# A minibinder for a bacterial AraC family regulator

The target is a bacterial AraC family transcriptional regulator.

Target sequence: MEELRSLIARHARPDLRTPIDDVLMSRAVRSEQGPSMTGTVLAFVAQGRKRIALGDRIYDYRAGQYLVASVDMPITGDYVGISPTTPALGIGIVLRPQAVTDLLLRHDLPPPTGTPEGLAVSDASPELADAVTRLARLVEQPRDAAALAPLIKQEILWRVLTGPQGAAVHQLGRSDSTLSHIAKAVSWIRANYASSFKVENVAKLAGMSESAFYRNFQAVTAMSPIQFQKQIRLQEARLLLATGRDITRISHQVGYDSPSQFSREYRRQFGVPPSRDTALTPEPAF

Starting binder sequence: MSELEKQIEEVIKVIEENFDLFNDEQKEAARELIEKLRSSDYSEEKKRRILVLMPRIFKEINLFPDGAVSSVILIHLLNIADD

Here is the predicted structure of the unmutated complex.
């Protein structure tokens, strides 16, 4: 862990980028509640503690733990107890469905049953933490990175796939899984959040009856499809308000017909009205 | 180079490196944004407003490299640039 913390502290950039494809590094010195989309990612904490909200659910994870988001979901995140002298340090690994598919084709793992949650926290095994450290070390070894990073990323995927979150990661790698069908609906809602939609049409896109879609969407995302849309609208609006843009214009751009309804739902979600929400410069994080 | 200028050049670099991920409307918006960010007439306040959105854009590019950058965000950046 000491080596991993030192590597992240030296190499984390404001844009989170590293020279290794699909590997992100974060250093945060200030805790502010900021809206974000998860993507499909493994987020490992090397130093500090993070608390995130997904709808009404709170996820809390700290050094030695990891979060997997197997579906792209709207969250609001805070770091806990950080400062310029004790920053939060994390490493993110983008989870590609095809990379999981490739592992499943080569190995005979029993398929999971049920519908996993799209977001979960677990303790990292010593083997997972070691693999993450070896991947991070390659940032300083660019010749070795080209040959070894793909192998170490595959090792990390295997440790997650055979670990506590294996059910979600397994389904991420199967295009015919319930989780993958919900992810398709999520992707559509994210691309079309500003327009109204009928739940029955999105259920059809996901290849489900409306009742099955509602249940599985709730199981994966912890919210209804309409609540999910509202979360995306309000989070986008909050980011746009930080740019100093007109509230009425923003409300229409994110899909509200009524600026007063927008303001009421915004206050319900964030605890302050949009007119009084003065400074939202979240630290870059995955 | 000032700290603001360094941040602006980094933003431009990220936009340029990922230009092929944008559709035609997003490419046009990106070109106009780059031109304005490089303009000496463009105020420090406007440049700082654009920087507020950049962590979101960086995260989306890195997590969704197949065109996940929201056209809404790019259009808003251009509108900030116009104001």
């Amino acid at each position: 862990m000491e080596e991993l913390r030192s590597l992240i502290a030296r190499h984390a950039r404001p844009d989170l980028r590293t020279p290794i494809d699909d590997v992100l590094m974060s250093r945060a010195v200030r805790s502010e509640q900021g809206p974000s989309m998860t993507g499909t990612v493994l987020a490992f904490v090397a130093q500090g503690r993070k608390r995130i909200a997904l709808g009404d659910r709170i996820y809390d994870y700290r050094a030695g733990q990891y979060l997997v988001a197997s579906v792209d979901m709207p969250i609001t995140g805070d770091y806990v107890g950080i400062s310029p002298t004790t920053p939060a340090l994390g490493i993110g690994i983008v989870l590609r469905p095809q990379a999981v598919t490739d592992l499943l084709l080569r190995h005979d793992l029993p398929p999971p049953t049920g519908t996993p949650e799209g977001l979960a926290v677990s303790d990292a095994s010593p083997e997972l933490a070691d693999a993450v450290t070896r991947l991070a070390r390659l940032v300083e070894q660019p010749r070795d990175a080209a040959a070894l990073a793909p192998l170490i990323k595959q090792e990390i995927l295997w440790r997650v796939l055979t670990g506590p979150q294996g059910a979600a990661v397994h389904q991420l790698g199967r295009s015919d899984s319930t989780l993958s069908h919900i992810a398709k609906a999520v992707s559509w809602i994210r691309a079309n959040y500003a327009s109204s939609f009928k739940v029955e049409n999105v259920a059809k896109l996901a290849g489900m009856s409306e009742s099955a879609f509602y249940r599985n969407f709730q199981a994966v995302t912890a919210m209804s499809p309409i609540q999910f849309q509202k979360q995306i609208r309000l989070q986008e609006a909050r980011l746009l308000l930080a740019t100093g843009r007109d509230i009425t214009r923003i409300s229409h751009q994110v899909g509200y017909d009524s600026p007063s309804q927008f303001s009421r739902e915004y206050r319900r979600q964030f605890g302050v009205p949009p007119s009084r929400d003065t400074a939202l410069t979240p630290e870059p994080a995955f | 180079m000032s700290e603001l200028e360094k941040q602006i050049e980094e933003v431009i670099k990220v936009i340029e490196e990922n230009f092929d991920l944008f559709n035609d409307e997003q490419k046009e918006a990106a070109r106009e944004l780059i031109e304005k960010l490089r303009s000496s007439d463009y105020s420090e306040e406007k440049k700082r407003r654009i920087l507020v959105l950049m962590p979101r854009i960086f995260k989306e590019i890195n997590l969704f490299p197949d065109g996940a950058v929201s056209s809404v965000i790019l259009i808003h950046l251009l509108n900030i640039a116009d104001d």

All structures and binding effects here are computed, and would take experiments to confirm.

## The loop between helices 3 and 4

Changing binder Ala68 to Asp is expected to hurt. This loop alanine has no lasting contact with the target, and the aspartate variant cannot be placed reliably, so contacts do not explain the loss. The starting design remains the template, the best design so far and the one on which each variant is built.

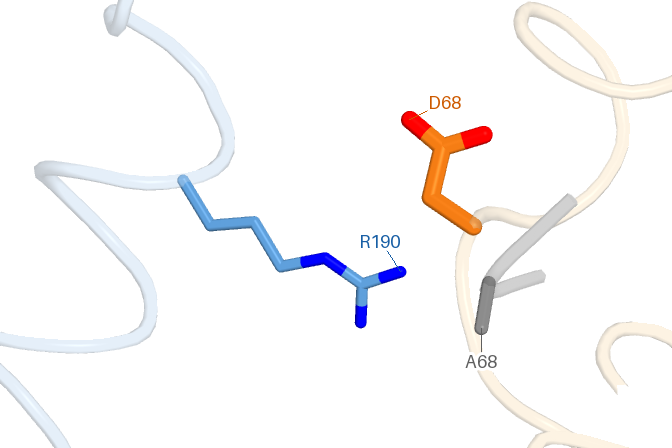
Binder Ala68 to Asp with target Arg190, showing the old side chain in gray, the new one in orange and the target residue in blue. These views use one predicted model apiece and draw its polar contacts as dashes; the description keeps to bonds found in a majority of the models.

## Helix 3 and its neighbors

Binder Leu21 to Lys together with Lys59 to Gln gives a predicted gain. Position 21, in helix 1, makes no steady contact with either side chain. In helix 3, Lys59 hydrogen-bonds to target Ser36 and the Met37 backbone and touches Ala285, whereas Gln59 rests against target Leu16 and Pro284. A neutral side chain may suit these nonpolar neighbors, though neither mutation can be credited alone. Both enter the template.

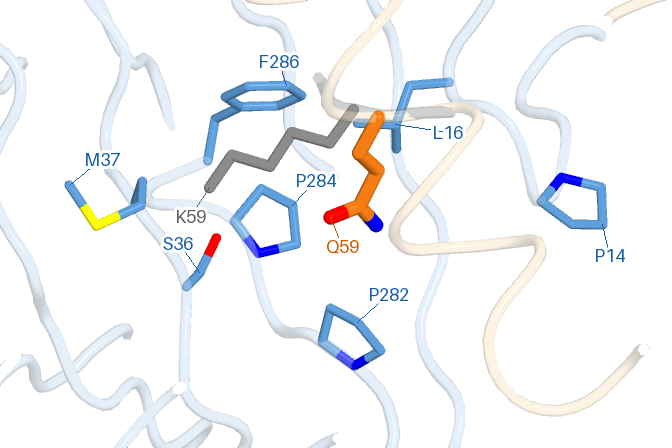
Binder Lys59 to Gln among target residues including Leu16, Ser36, Met37 and Pro284.

With Arg56 changed to Tyr, the binder is predicted to bind worse. Tyrosine keeps the arginine's contacts with target Leu239 and Pro282 and removes a positive charge near target Arg190, but gives up a salt bridge to target Glu236. That ion pair probably outweighs the nearby repulsion. Binder Val72 also loses contact with target Tyr193 and Gln253.

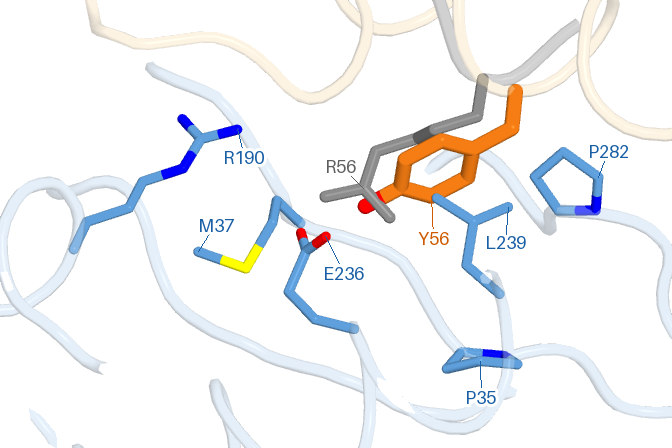
Binder Arg56 to Tyr with target Arg190, Glu236, Leu239 and Pro282.

Binder Val52 to Ser ranks lower than the template. Valine lies against target Ala242 and Thr243, whose methyl groups suit a small hydrophobic partner. Serine is smaller and polar and may cover this patch poorly, although the variant's position on the target is too uncertain to show it.

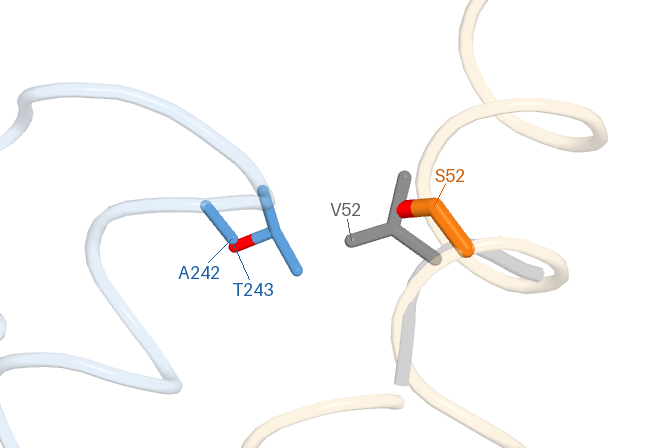
Binder Val52 to Ser beside target Ala242 and Thr243, with the variant laid onto the earlier design's pose.

Mutating binder Arg56 to Trp brings a large predicted loss. No dependable arrangement of the complex emerges, so the new contacts are unknown. Like tyrosine, tryptophan cannot form the salt bridge with target Glu236, and its larger, rigid ring may be harder to fit where a flexible arginine runs along target Leu239.

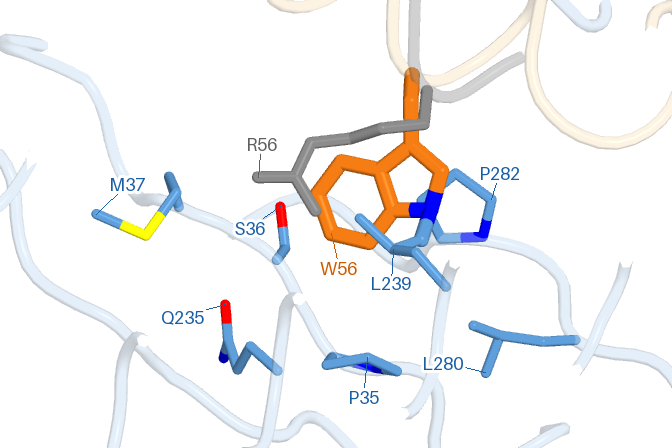
Binder Arg56 to Trp with target Pro35, Gln235, Leu239 and Pro282 among the residues drawn.

Binder Phe58 to Val is expected to hurt badly. In the template, the phenyl ring lies against Asp15 in a target loop. The short, branched valine may fail to reach that loop and is also less favorable in a helix, but the variant has no trustworthy placement to support either reading.

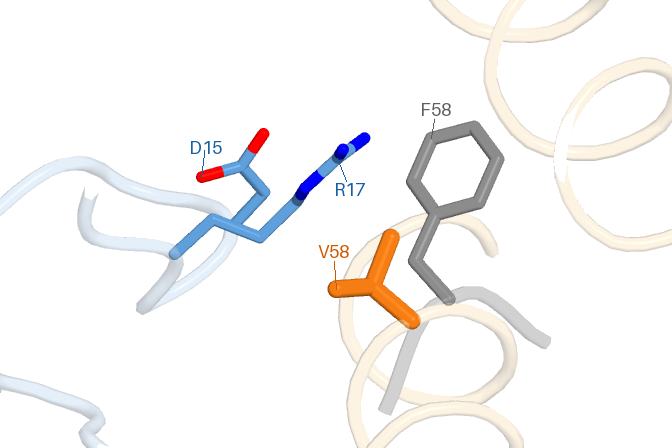
Binder Phe58 to Val near target Asp15 and Arg17.

At the same binder position, Phe58 to Glu is predicted to bind worse. Its contacts are likewise unresolved, though a carboxylate beside target Asp15 would plausibly be repelled. Since both a small hydrophobic residue and an acidic one fall short, the broad aromatic surface seems to be what matters.

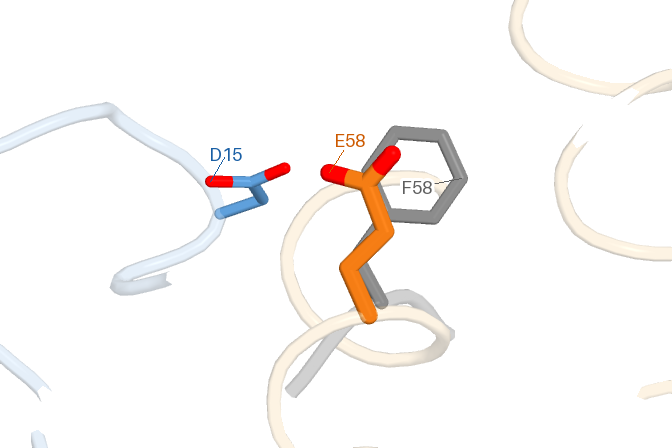
Binder Phe58 to Glu beside target Asp15.

The charge reversal of binder Glu60 to Arg ranks far lower. Glutamate forms a salt bridge with target Arg190 while sitting close to the like charge of target Glu236. Arginine might in principle pair with the latter, but no reliable complex is found. The likely cost is that attraction to target Arg190 turns into repulsion.

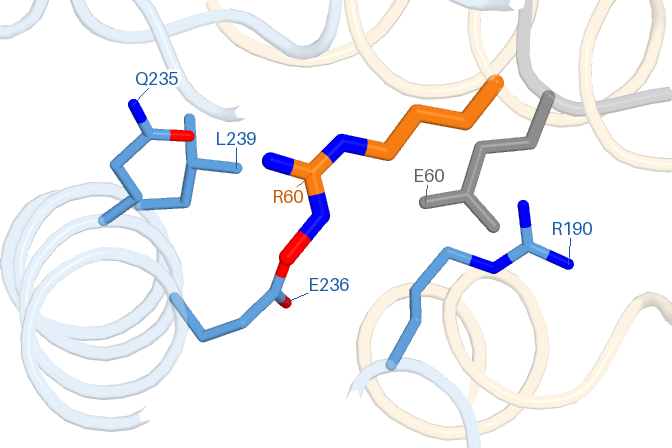
Binder Glu60 to Arg with target Arg190, Gln235, Glu236 and Leu239.

Combining binder Val52 to Asp with Gln59 to Leu produces a large predicted loss. In the template, valine meets target Ala242 and Thr243, and glutamine meets target Leu16 and Pro284; where the replacements sit is uncertain. Burying a charge at position 52 could be costly, in keeping with the serine result, but the leucine's share cannot be separated. The template keeps Val52 and Gln59.

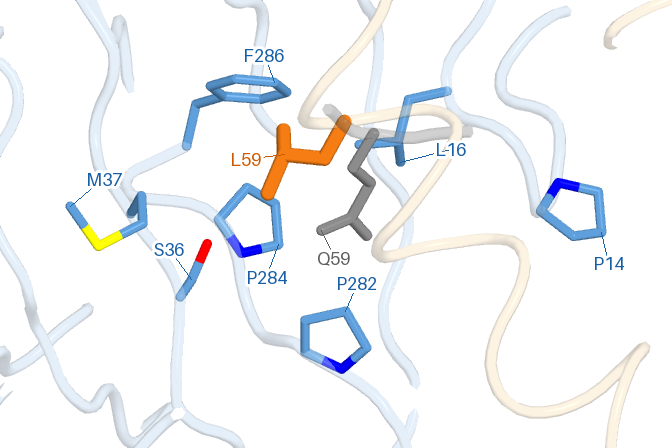
Binder Gln59 to Leu among target residues including Leu16, Met37 and Pro284.

## Helices 4 and 1 on the flanks

In binder helix 4, His76 to Tyr is expected to hurt. Histidine fits among target Leu240, Thr243, Ile250 and Gln253, hydrogen-bonding to the threonine and the glutamine. Tyrosine retains only the Leu240 contact, which suggests that the site prefers a compact ring with well-placed polar atoms. Binder Asp83 also switches its salt bridge from target Arg249 to Arg245. The histidine stays.

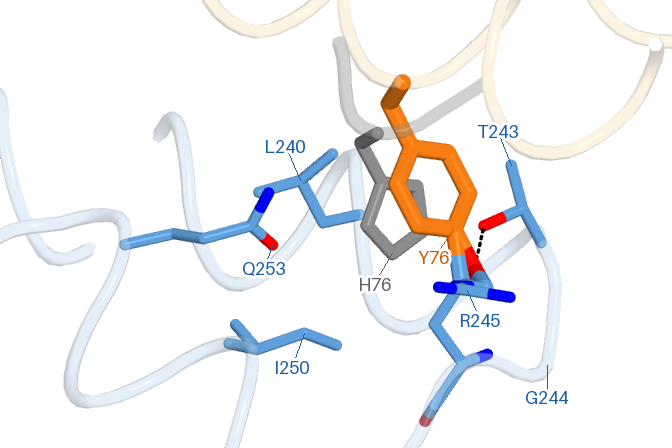
Binder His76 to Tyr with target Leu240, Thr243, Ile250 and Gln253.

In binder helix 1, Val14 to Met gives a large predicted gain. Valine makes no persistent target contact, but the longer methionine reaches target Pro14 and Asp15. Nearby, binder Asn18 gains hydrogen bonds to target Asp15 and Arg17, while binder Glu17 trades its salt bridge with Arg17 for a backbone hydrogen bond. The flexible, nonpolar side chain appears to fill a gap and settle the helix against this target loop. Met14 joins the template.

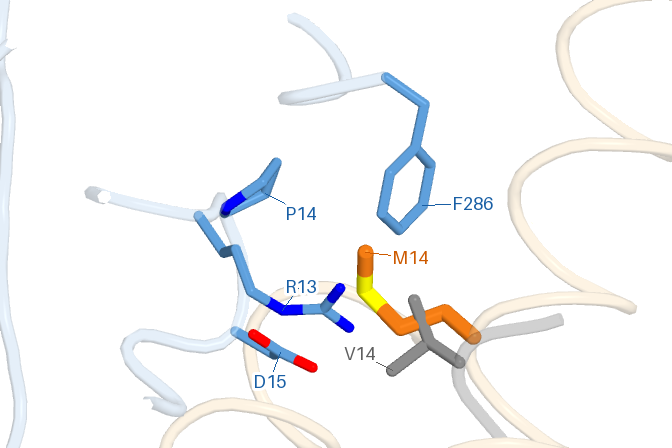
Binder Val14 to Met with target Arg13, Pro14, Asp15 and Phe286, the old binder laid onto the new pose.

## The tip of helix 3

Binder Leu63 to Ile leaves predicted binding about the same. Leucine touches target Leu24, whereas isoleucine touches target Leu16, and small additions elsewhere include a salt bridge from binder Asp83 to target Arg249. One hydrophobic contact seems to stand in for another with no net benefit, and the template retains leucine.

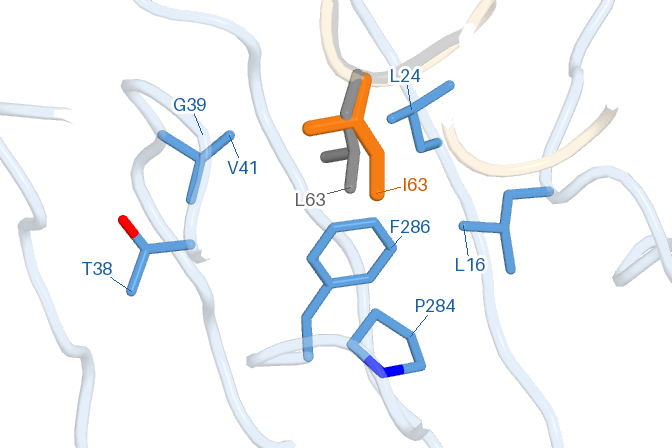
Binder Leu63 to Ile among target residues including Leu16, Leu24 and Val41.

## Helix 4 and the adjoining loop

The binder variant Asn79 to Glu is predicted to bind better. Asparagine only grazes target Arg249 and Gln253. Glutamate, one carbon longer and negatively charged, makes a salt bridge with the first and a hydrogen bond with the second. Added reach and complementary charge probably account for the gain, and Glu79 is carried forward.

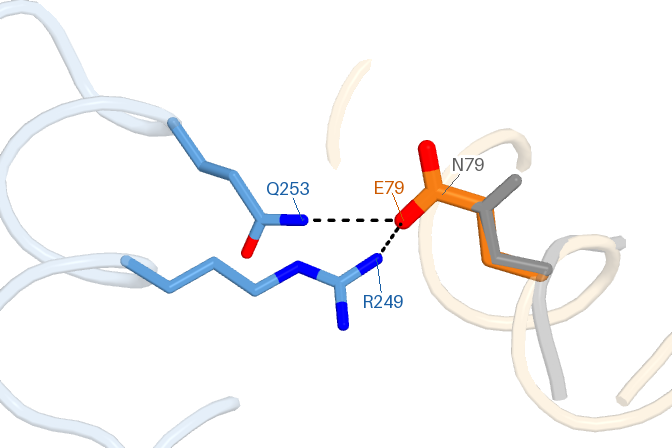
Binder Asn79 to Glu with target Arg249 and Gln253.

Pairing binder Arg48 to Val with Glu79 to His ranks far lower. Position 48, in helix 3, has no stable target contact before or after. Histidine at 79 loses the links to target Arg249 and Gln253 and merely brushes target Arg245, and the binder shifts on the target. The missing carboxylate is a plausible cause, but an indirect effect of the valine cannot be excluded. Neither mutation is kept.

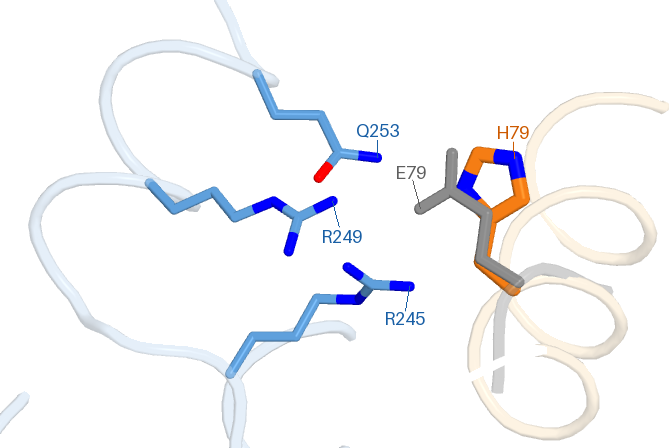
Binder Glu79 to His with target Arg245, Arg249 and Gln253.

Binder Phe64 to His, made together with Ile80 to Val, results in a predicted loss. The loop phenylalanine lies against target Gly39, Asp72 and Arg190; histidine keeps the first two and adds a hydrogen bond to Asp72, but loses Arg190. In helix 4, isoleucine rests on target Thr243, while the shorter valine only skims target Arg245. The binder also moves. Reduced nonpolar contact at either position could be responsible, and the template is unchanged.

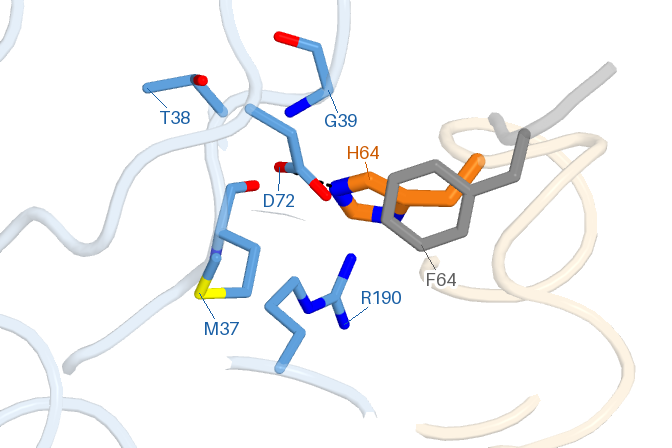
Binder Phe64 to His with target Gly39, Asp72 and Arg190.

## The middle of helix 3

Binder Arg56 to Tyr, now made on the template carrying Met14 and Glu79, is predicted to bind much worse. Here arginine hydrogen-bonds to the backbone of target Pro35 as well as pairing with target Glu236. Tyrosine loses both links, although it stays against target Leu239, touches Pro282 and hydrogen-bonds to the Leu280 backbone. Binder Ser70 also loses its hydrogen bond to target Glu236. The penalty may be larger than before because more polar contacts now depend on the arginine.

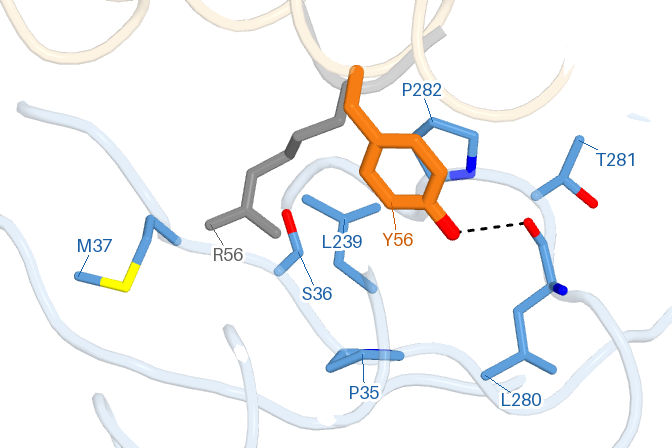
Binder Arg56 to Tyr with target Pro35, Leu239, Leu280 and Pro282.

## The interface as a whole

The best design overall carries Val14 to Met, Leu21 to Lys, Lys59 to Gln and Asn79 to Glu. It is predicted to bind far better than the starting binder, and its interface is modelled with confidence.

Final binder sequence: MSELEKQIEEVIKMIEENFDKFNDEQKEAARELIEKLRSSDYSEEKKRRILVLMPRIFQEINLFPDGAVSSVILIHLLEIADD

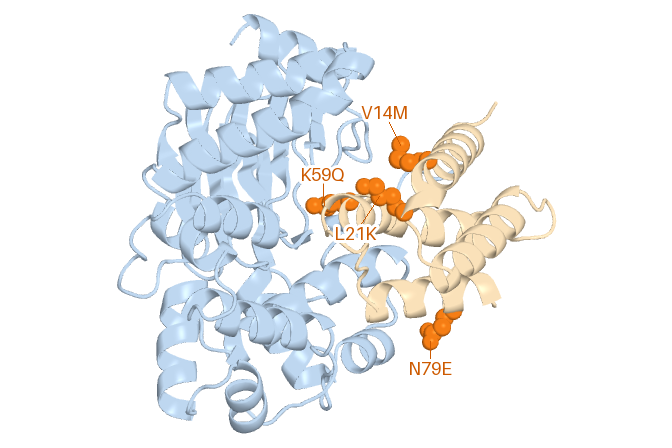
The whole final complex, with the target pale blue, the binder pale orange and the side chains that differ from the start as orange spheres.

The predictions favor a binder whose helix 3 combines matched charges with nonpolar contact. Binder Arg56 and Glu60 pair with target Glu236 and Arg190, respectively. Around them, the preferred residues are a small hydrophobic one at 52, against target Ala242 and Thr243, an aromatic one at 58, against target Asp15, and either leucine or isoleucine at 63.

On the flanks, the predictions reward side chains with enough reach: methionine at binder position 14 for target Pro14 and Asp15, and glutamate at 79 for target Arg249 and Gln253. A compact, hydrogen-bonding histidine suits binder position 76. Binder Lys21 with Gln59, and Phe64 with Ile80, are supported only as pairs.

The binder changes to avoid, by the same predictions, are aromatic rings in place of Arg56, a positive charge at 60, polar residues at 52, loss of the ring at 58 and a bulkier ring at 76.